Interviewer: The target is the small ribosomal subunit protein uS5 from Armatimonadota: MLTTKIDPDKLSLEERVVRTNKCQKTKKGGRTLSWSALVVVGDGNGYVGAGLGKARAIPDAIRKGVEAAKKNIIYVPIVNNTLPHEILVKEGAAEVLLKPASDGTGIVAGSSIRVILELAGVRNALAKSLGSSNAINICWATMKALKQMKRPDEVATLRETSLRTLMPWAAPMEEESVANEEQ

The starting binder is a nanobody: QVQLVESGGGSVQAGGSLRLSCAASGSIRSLGVTAWFRQAPGKGREGVAVIRGNKPSADAVKGRFTISQDNAKNTLYLQMNSLKPEDTAMYYCAALTASLNGDFGSLAKAMGYWGQGTQVTVSS

Computed backbone of the complex, before any changes:
Amino acid sequence: MLTTKIDPDKLSLEERVVRTNKCQKTKKGGRTLSWSALVVVGDGNGYVGAGLGKARAIPDAIRKGVEAAKKNIIYVPIVNNTLPHEILVKEGAAEVLLKPASDGTGIVAGSSIRVILELAGVRNALAKSLGSSNAINICWATMKALKQMKRPDEVATLRETSLRTLMPWAAPMEEESVANEEQ
Amino acid sequence: QVQLVESGGGSVQAGGSLRLSCAASGSIRSLGVTAWFRQAPGKGREGVAVIRGNKPSADAVKGRFTISQDNAKNTLYLQMNSLKPEDTAMYYCAALTASLNGDFGSLAKAMGYWGQGTQVTVSS
């Protein structure tokens, strides 16, 4: 199996700011004001990334957030304009449930989750935040959930491997995978 | 870096029309938000119209001004019709590479690039 790095410069990325937050830090001489920006990038064709930028000015925080998001791009295996399966993921205090949905449903989700799914290219999904309402933690949980998504052919391969472990007389699927790697 | 240069300003009688242009030094298609702002003497900067993605929106002038852009020419436009003396202001184009939801106040704080402005004067 080959691991391929994702080059963000080869993707046609749309960028969206999910949230900006003012940050104040108290020092001896007074308060220091800075900004954070939670940014999502995606090509609408399965590639999506999220990042957090911090700077003294909002435009700079956004720029840093975009660059951070580009470094965290993942691939989401979208099937029939929806997610391949449901998943529940906890990240920090946030807990996110993602479900496939039929055509015409649209994305039924809170704003942080919706942006990620839209930029990934998901057209139909149900999503729910079940824990913390912190947008940053919800974003990280959603990214973790999408990173764990498996295509239907990957699920079928995993089930066949599990059957071979329990019933070793079944034909192995690994030989086909090894042949593909030799290309 | 994006450079923005406005043109098309000038003096016009009430009821007239002007079209402002804003030439971008880079690809305007890649910008998440493009907008026009204006500032009349003695007043704060006011949002006029915005394009987020492909969805234009006008706020201050209720159908008299139309924002558009030409991706091939890397140019943002503001078509101003039925001009009134209260439209007299310095007009600025602005851009941000990422899209951002929010009112014009929030957009103004987040804009990464601003033009130098072009003066529009409407006489009665």

Where do they meet?

Designer: The site combines a strand carrying the target's Glu15 and Val17 with a helix carrying its Ile58, Pro59 and Ile62. The nanobody reaches it through CDR3, numbered here sequentially along the chain rather than by an antibody scheme.

The binder's Ser99 forms backbone-to-backbone hydrogen bonds with Glu15 and Val17, much as neighbouring strands do, plus a further hydrogen bond to the Glu15 backbone. Its Thr97 hydrogen-bonds to Glu15, Ala98 rests against that same residue, and Leu100 lies on Val17. On the helix side, the binder's Leu96 meets Ile62 and Lys109 meets Ile58. All the structures and binding outcomes here are computed, and none has been measured.

Interviewer: What happens with L96W, T97H and G112Y together in CDR3?

Designer: Predicted binding is much weaker, and the starting design remains the incumbent. The variant has no reliable pose, so its contacts are unknown. Rings replace the leucine against target Ile62, the threonine bonded to target Glu15 and a glycine that grazed target Pro59. Crowding is plausible, but I can't assign it to one swap.

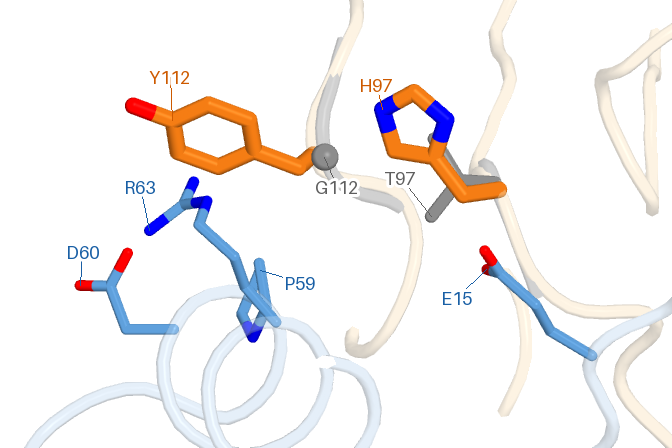
T97H and G112Y overlaid on the earlier pose near target Glu15 and Pro59, with old side chains gray, new ones orange and target residues blue. Only one of the repeated predictions is pictured each time, with dashes for its possible hydrogen bonds; the description keeps to bonds found in a majority of the models.

Interviewer: How about G32A in CDR1, with T97K and K109L in CDR3?

Designer: This design ranks higher and becomes the incumbent. Lys97 lies against target Glu15 and forms a salt bridge where threonine offered a hydrogen bond. Leu109 keeps the contact with target Ile58, and a hydrocarbon side chain probably suits that partner better than a charged one. Binder position 32 has no consistent target contact before or after.

The binder also loses Leu96's contact with target Ile62 and Ser99's extra bond to the target's Glu15 backbone. All three swaps carry forward, with their separate contributions unresolved.

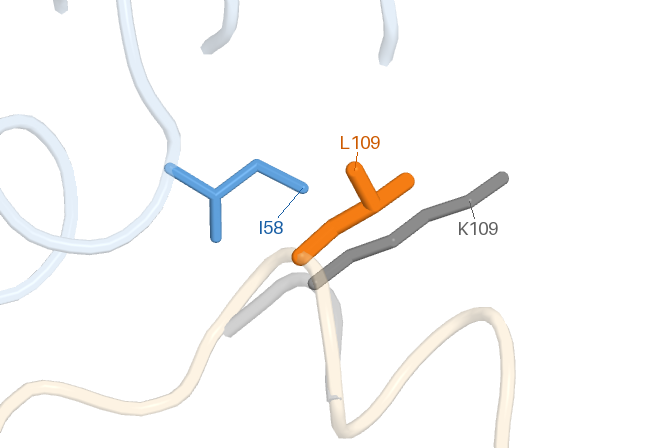
K109L beside target Ile58.

Interviewer: And K97R with L100I, both in CDR3?

Designer: The modelled interaction gets stronger, so the incumbent now includes both. Arg97 still lies against target Glu15, though without the salt bridge. Ile100 stays on target Val17, and the binder's Leu96 regains target Ile62. Isoleucine branches closer to the backbone and favors extended conformations, which could suit a segment paired with a strand, but this design doesn't separate the two swaps.

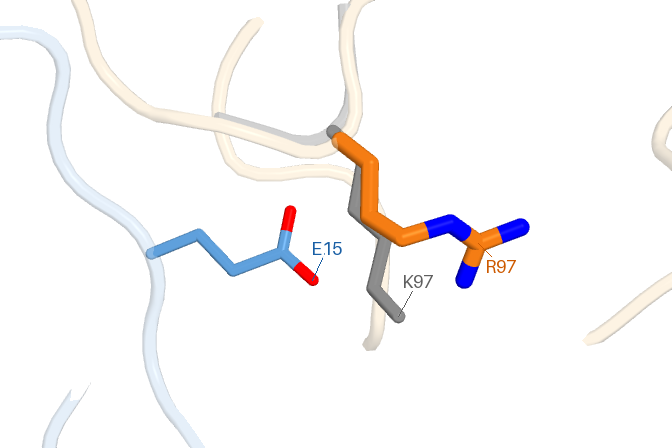
K97R beside target Glu15.

Interviewer: What do R97N and L109T do?

Designer: They are predicted to be strongly deleterious, and neither is kept. No dependable pose emerges. Asparagine lacks the reach and charge that arginine brought to target Glu15, while threonine offers target Ile58 less hydrophobic surface than leucine. Either change could be responsible.

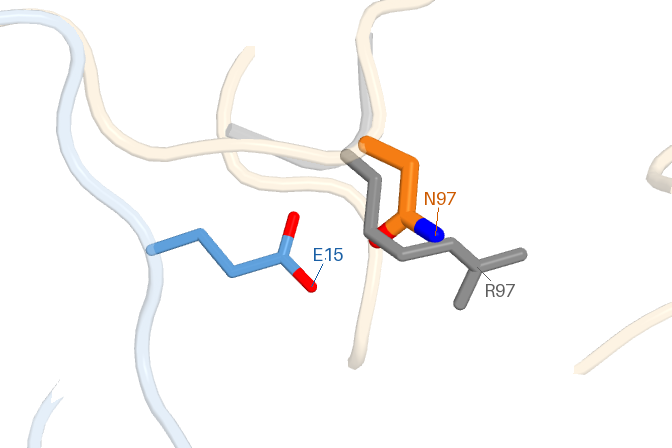
R97N overlaid on the earlier pose beside target Glu15.

Interviewer: What about G112A alone?

Designer: Predicted binding is stronger, and Ala112 joins the incumbent. This CDR3 position only brushes target Pro59, with either residue, so the contacts don't explain the gain. Alanine restricts the backbone more than glycine and may steady the loop, but that is an inference.

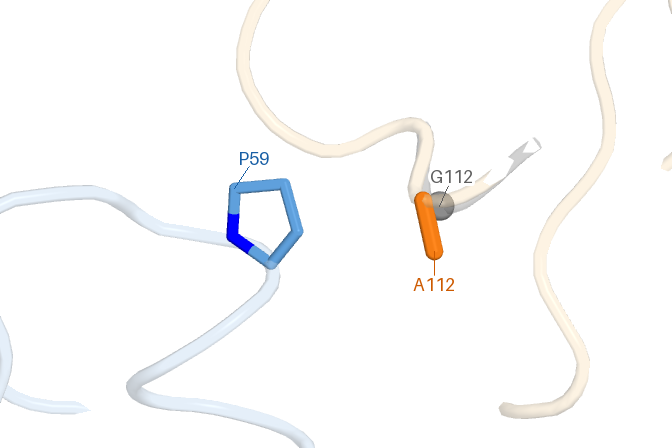
G112A beside target Pro59.

Interviewer: Suppose R97N is paired with S99R.

Designer: That ranks far below the incumbent, with no trustworthy pose. The binder gives up its arginine against target Glu15 and gains one where Ser99 paired with the backbone of target Glu15 and Val17. Arginine can make those backbone bonds in principle, but its side chain may not fit. R97N could also account for the drop.

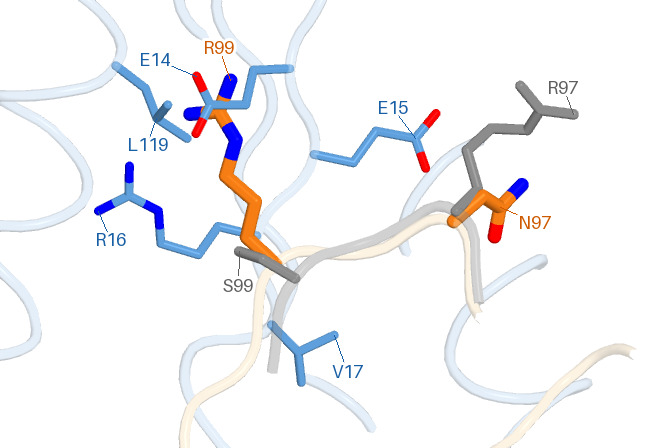
S99R and R97N overlaid on the earlier pose near target Glu15, Arg16 and Val17.

Interviewer: How do A98R, L109F and A110F fare?

Designer: The modelled interaction gets much weaker, and the incumbent stands. The binder's Ala98 sat against target Glu15, Leu109 against target Ile58, and Ala110, also in CDR3, lightly touched the target's Ile58, Pro59 and Ile62. All three side chains grow, possibly beyond the available room, though without a settled pose I can't locate a clash.

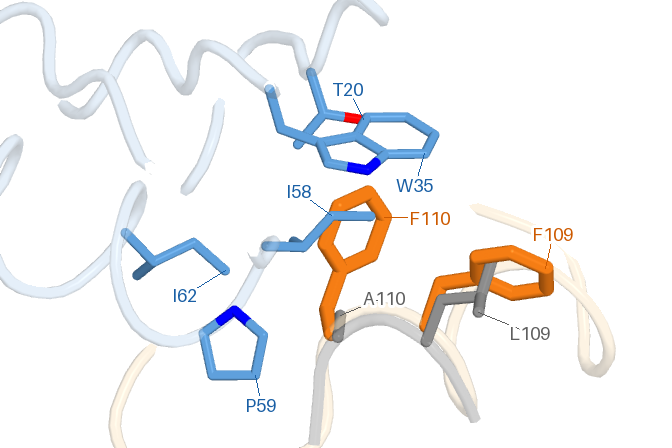
L109F and A110F overlaid on the earlier pose near target Ile58, Pro59 and Ile62.

Interviewer: And V33T in CDR1, with R97K?

Designer: The pair is predicted to be neutral, so the incumbent is unchanged. Neither valine nor the similarly shaped threonine at binder position 33 keeps a steady hold on the target. Lys97 only skims target Glu15, while the binder's Ser99 picks up a contact with target Arg16. These shifts bring no clear net gain.

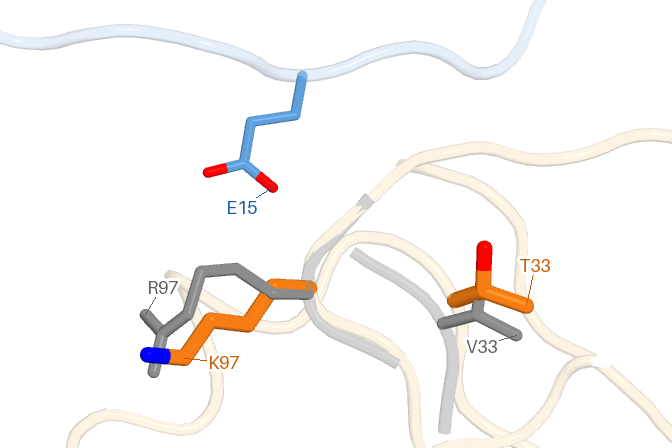
R97K and V33T, with target Glu15.

Interviewer: What comes of A98M with A110I?

Designer: Predicted binding is far weaker, and both swaps are dropped. The variant can't be placed with confidence. It enlarges the alanine against target Glu15 and the alanine at the edge of the target helix. Both replacements are hydrophobic, which suggests that more nonpolar surface isn't enough and that at least one position is short of space.

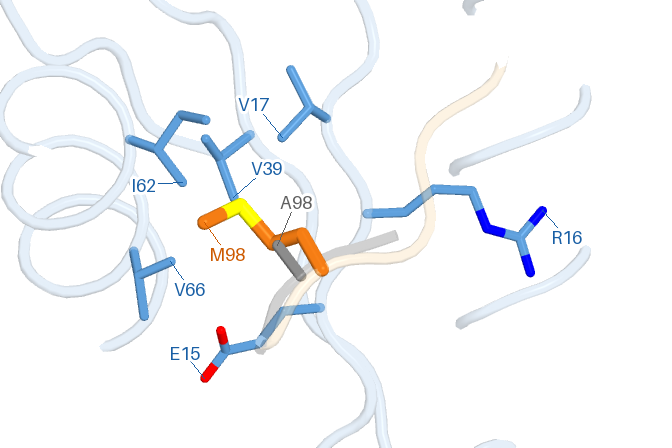
A98M overlaid on the earlier pose near target Glu15, Val17, Val39 and Ile62.

Interviewer: Take R97K, A98K and L109F.

Designer: This design ranks much lower and yields no convincing pose. Two lysines near target Glu15 look attractive on charge, but the one at binder position 98 must fit where only a methyl group sat. Phenylalanine also presents a rigid ring to target Ile58. Since R97K was tolerated earlier, I suspect the other two swaps more.

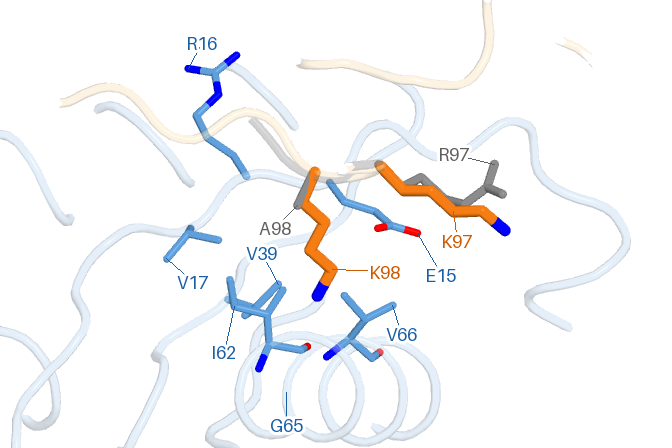
A98K and R97K overlaid on the earlier pose near target Glu15, Val17 and Ile62.

Interviewer: What does L96R do by itself?

Designer: It is predicted to be strongly deleterious, so leucine stays. Leu96 lay against target Ile62, and with arginine there is no reliable pose. Here the loss belongs to a single swap. The likely reason is that a long, charged side chain fits poorly against a hydrophobic patch and is costly to take out of water.

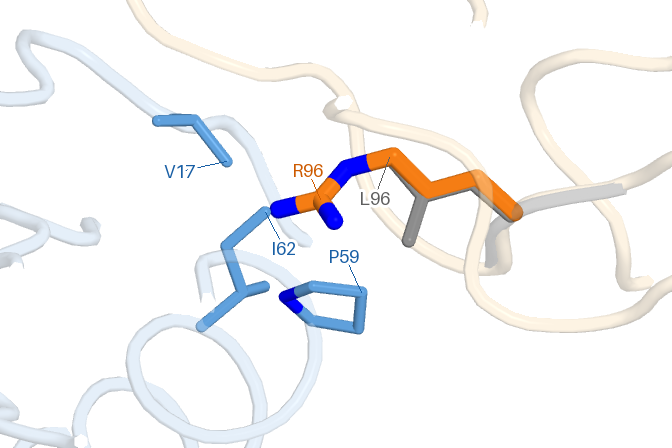
L96R overlaid on the earlier pose near target Val17, Pro59 and Ile62.

Interviewer: How about S99G, I100L and A110D?

Designer: The modelled interaction becomes far weaker than the incumbent's, and the pose is uncertain. Glycine may loosen the backbone that paired with target Glu15 and Val17, and aspartate brings a charge near the target's nonpolar Ile58, Pro59 and Ile62. Leu100 sat on target Val17 in earlier designs, so it seems the least disruptive, though none is isolated.

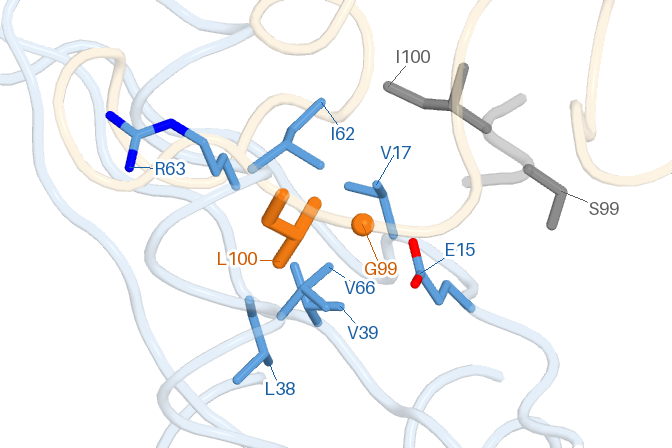
I100L and S99G overlaid on the earlier pose near target Glu15, Val17 and Ile62.

Interviewer: And L96F, A110I and A112V?

Designer: Together they rank far lower, and none carries forward. The old side chains all met the target helix: Leu96 at its Ile62, Ala110 lightly there and nearby, and Ala112 faintly at its Pro59. The replacements are nonpolar but larger, and no dependable pose results. The helix may leave little room for growth.

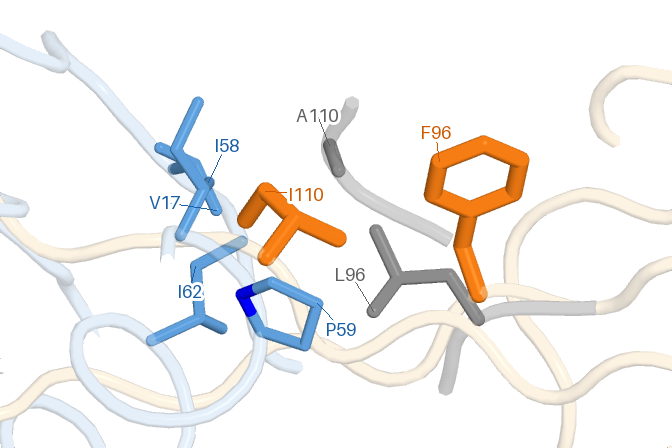
A110I and L96F overlaid on the earlier pose near target Ile58, Pro59 and Ile62.

Interviewer: What about R97K on its own?

Designer: Predicted binding is about the same, and the incumbent keeps arginine. Lys97 lies against target Glu15 and adds a salt bridge without a clear benefit, perhaps because forming it costs favorable contacts with water. The two long, positive side chains look interchangeable. That hints that L100I drove the earlier gain it shared with K97R, although Ala112 was absent then.

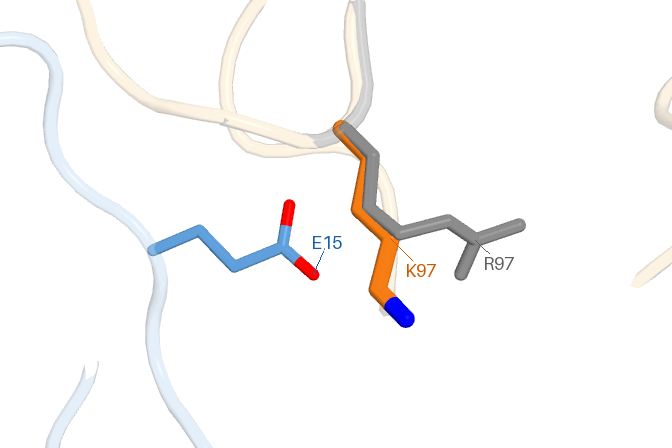
R97K beside target Glu15.

Interviewer: What happens with L96Y, S99L and L109I?

Designer: The combination is predicted to be highly deleterious and is set aside. No credible pose appears. Tyrosine puts a ring with a polar tip where leucine met target Ile62, leucine adds bulk at the pairing with the target strand, and isoleucine changes the shape offered to target Ile58. Their effects can't be disentangled.

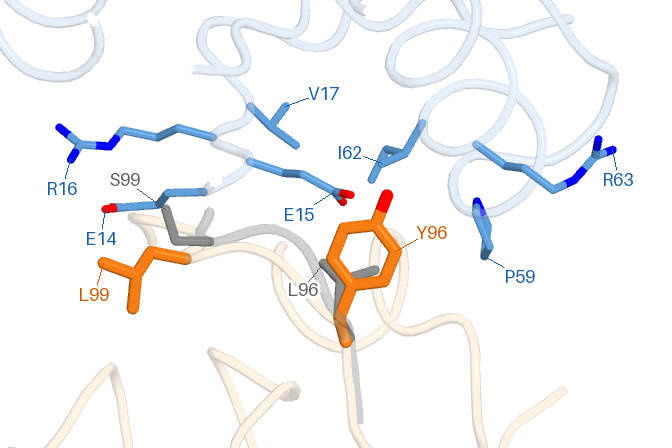
S99L and L96Y overlaid on the earlier pose near target Glu15, Val17 and Ile62.

Interviewer: And R97Q with S99Q?

Designer: This ranks far beneath the incumbent. The nanobody adopts a different pose, in which neither glutamine contacts the target consistently. Arg97's contact with target Glu15 is gone, as are Ser99's backbone bonds to target Glu15 and Val17. Losing the charge, enlarging the serine, or both may undermine the original arrangement.

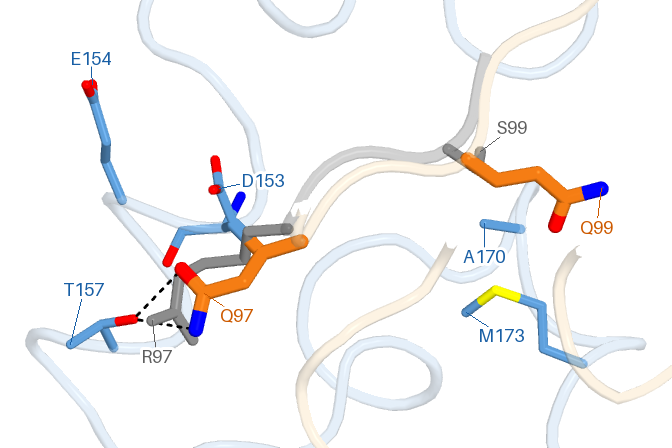
S99Q and R97Q, with the old binder overlaid on the new pose near target Asp153, Glu154 and Thr157.

Interviewer: How do R97Y and A98E fare?

Designer: Predicted binding is much weaker, and the incumbent holds. Both original residues lay against target Glu15. The swaps remove a positive charge and add a negative one beside that acid, so repulsion is plausible, as is crowding. With no reliable pose, both remain conjecture.

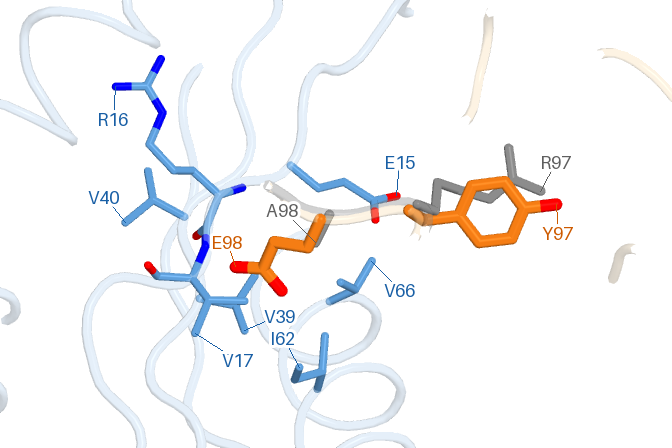
A98E and R97Y overlaid on the earlier pose near target Glu15, Arg16 and Val17.

Interviewer: Which design comes out best overall?

Designer: The one carrying G32A, T97R, L100I, K109L and G112A. It ranks far higher than the start, and its interface is predicted with confidence: QVQLVESGGGSVQAGGSLRLSCAASGSIRSLAVTAWFRQAPGKGREGVAVIRGNKPSADAVKGRFTISQDNAKNTLYLQMNSLKPEDTAMYYCAALRASINGDFGSLALAMAYWGQGTQVTVSS

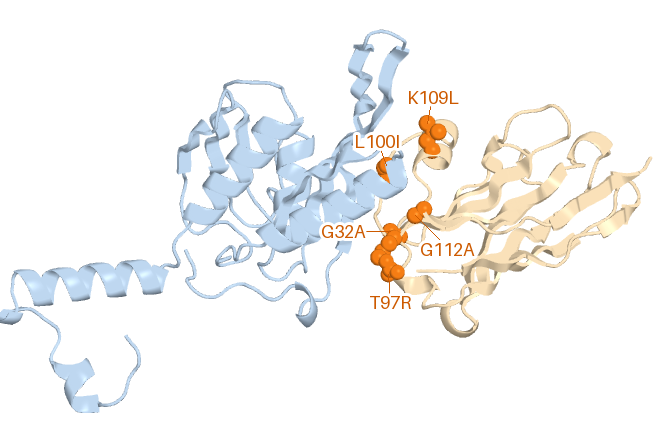
The final complex, with the target pale blue, the binder pale orange and side chains that differ from the start as orange spheres.

Interviewer: So what does this target want from a binder?

Designer: The predictions favor a CDR3 that pairs with the target strand and lays modest hydrophobic side chains alongside. On the binder, that means Ser99 bonding through its backbone to target Glu15 and Val17, with small Ala98 and either arginine or lysine at 97 against Glu15. Aliphatic residues cover the nonpolar patch: Leu96 on target Ile62, Ile100 on target Val17 and Leu109 on target Ile58. At the helix edge, alanine suits binder position 110 and is preferred over glycine at 112.

The clearest thing to avoid is arginine at binder position 96. The predictions also disfavor designs with rings at 96 or 109, larger residues at 98, 99 or 110, or the incumbent's positive charge removed from 97. Those warnings come from combined swaps, so each is less certain individually.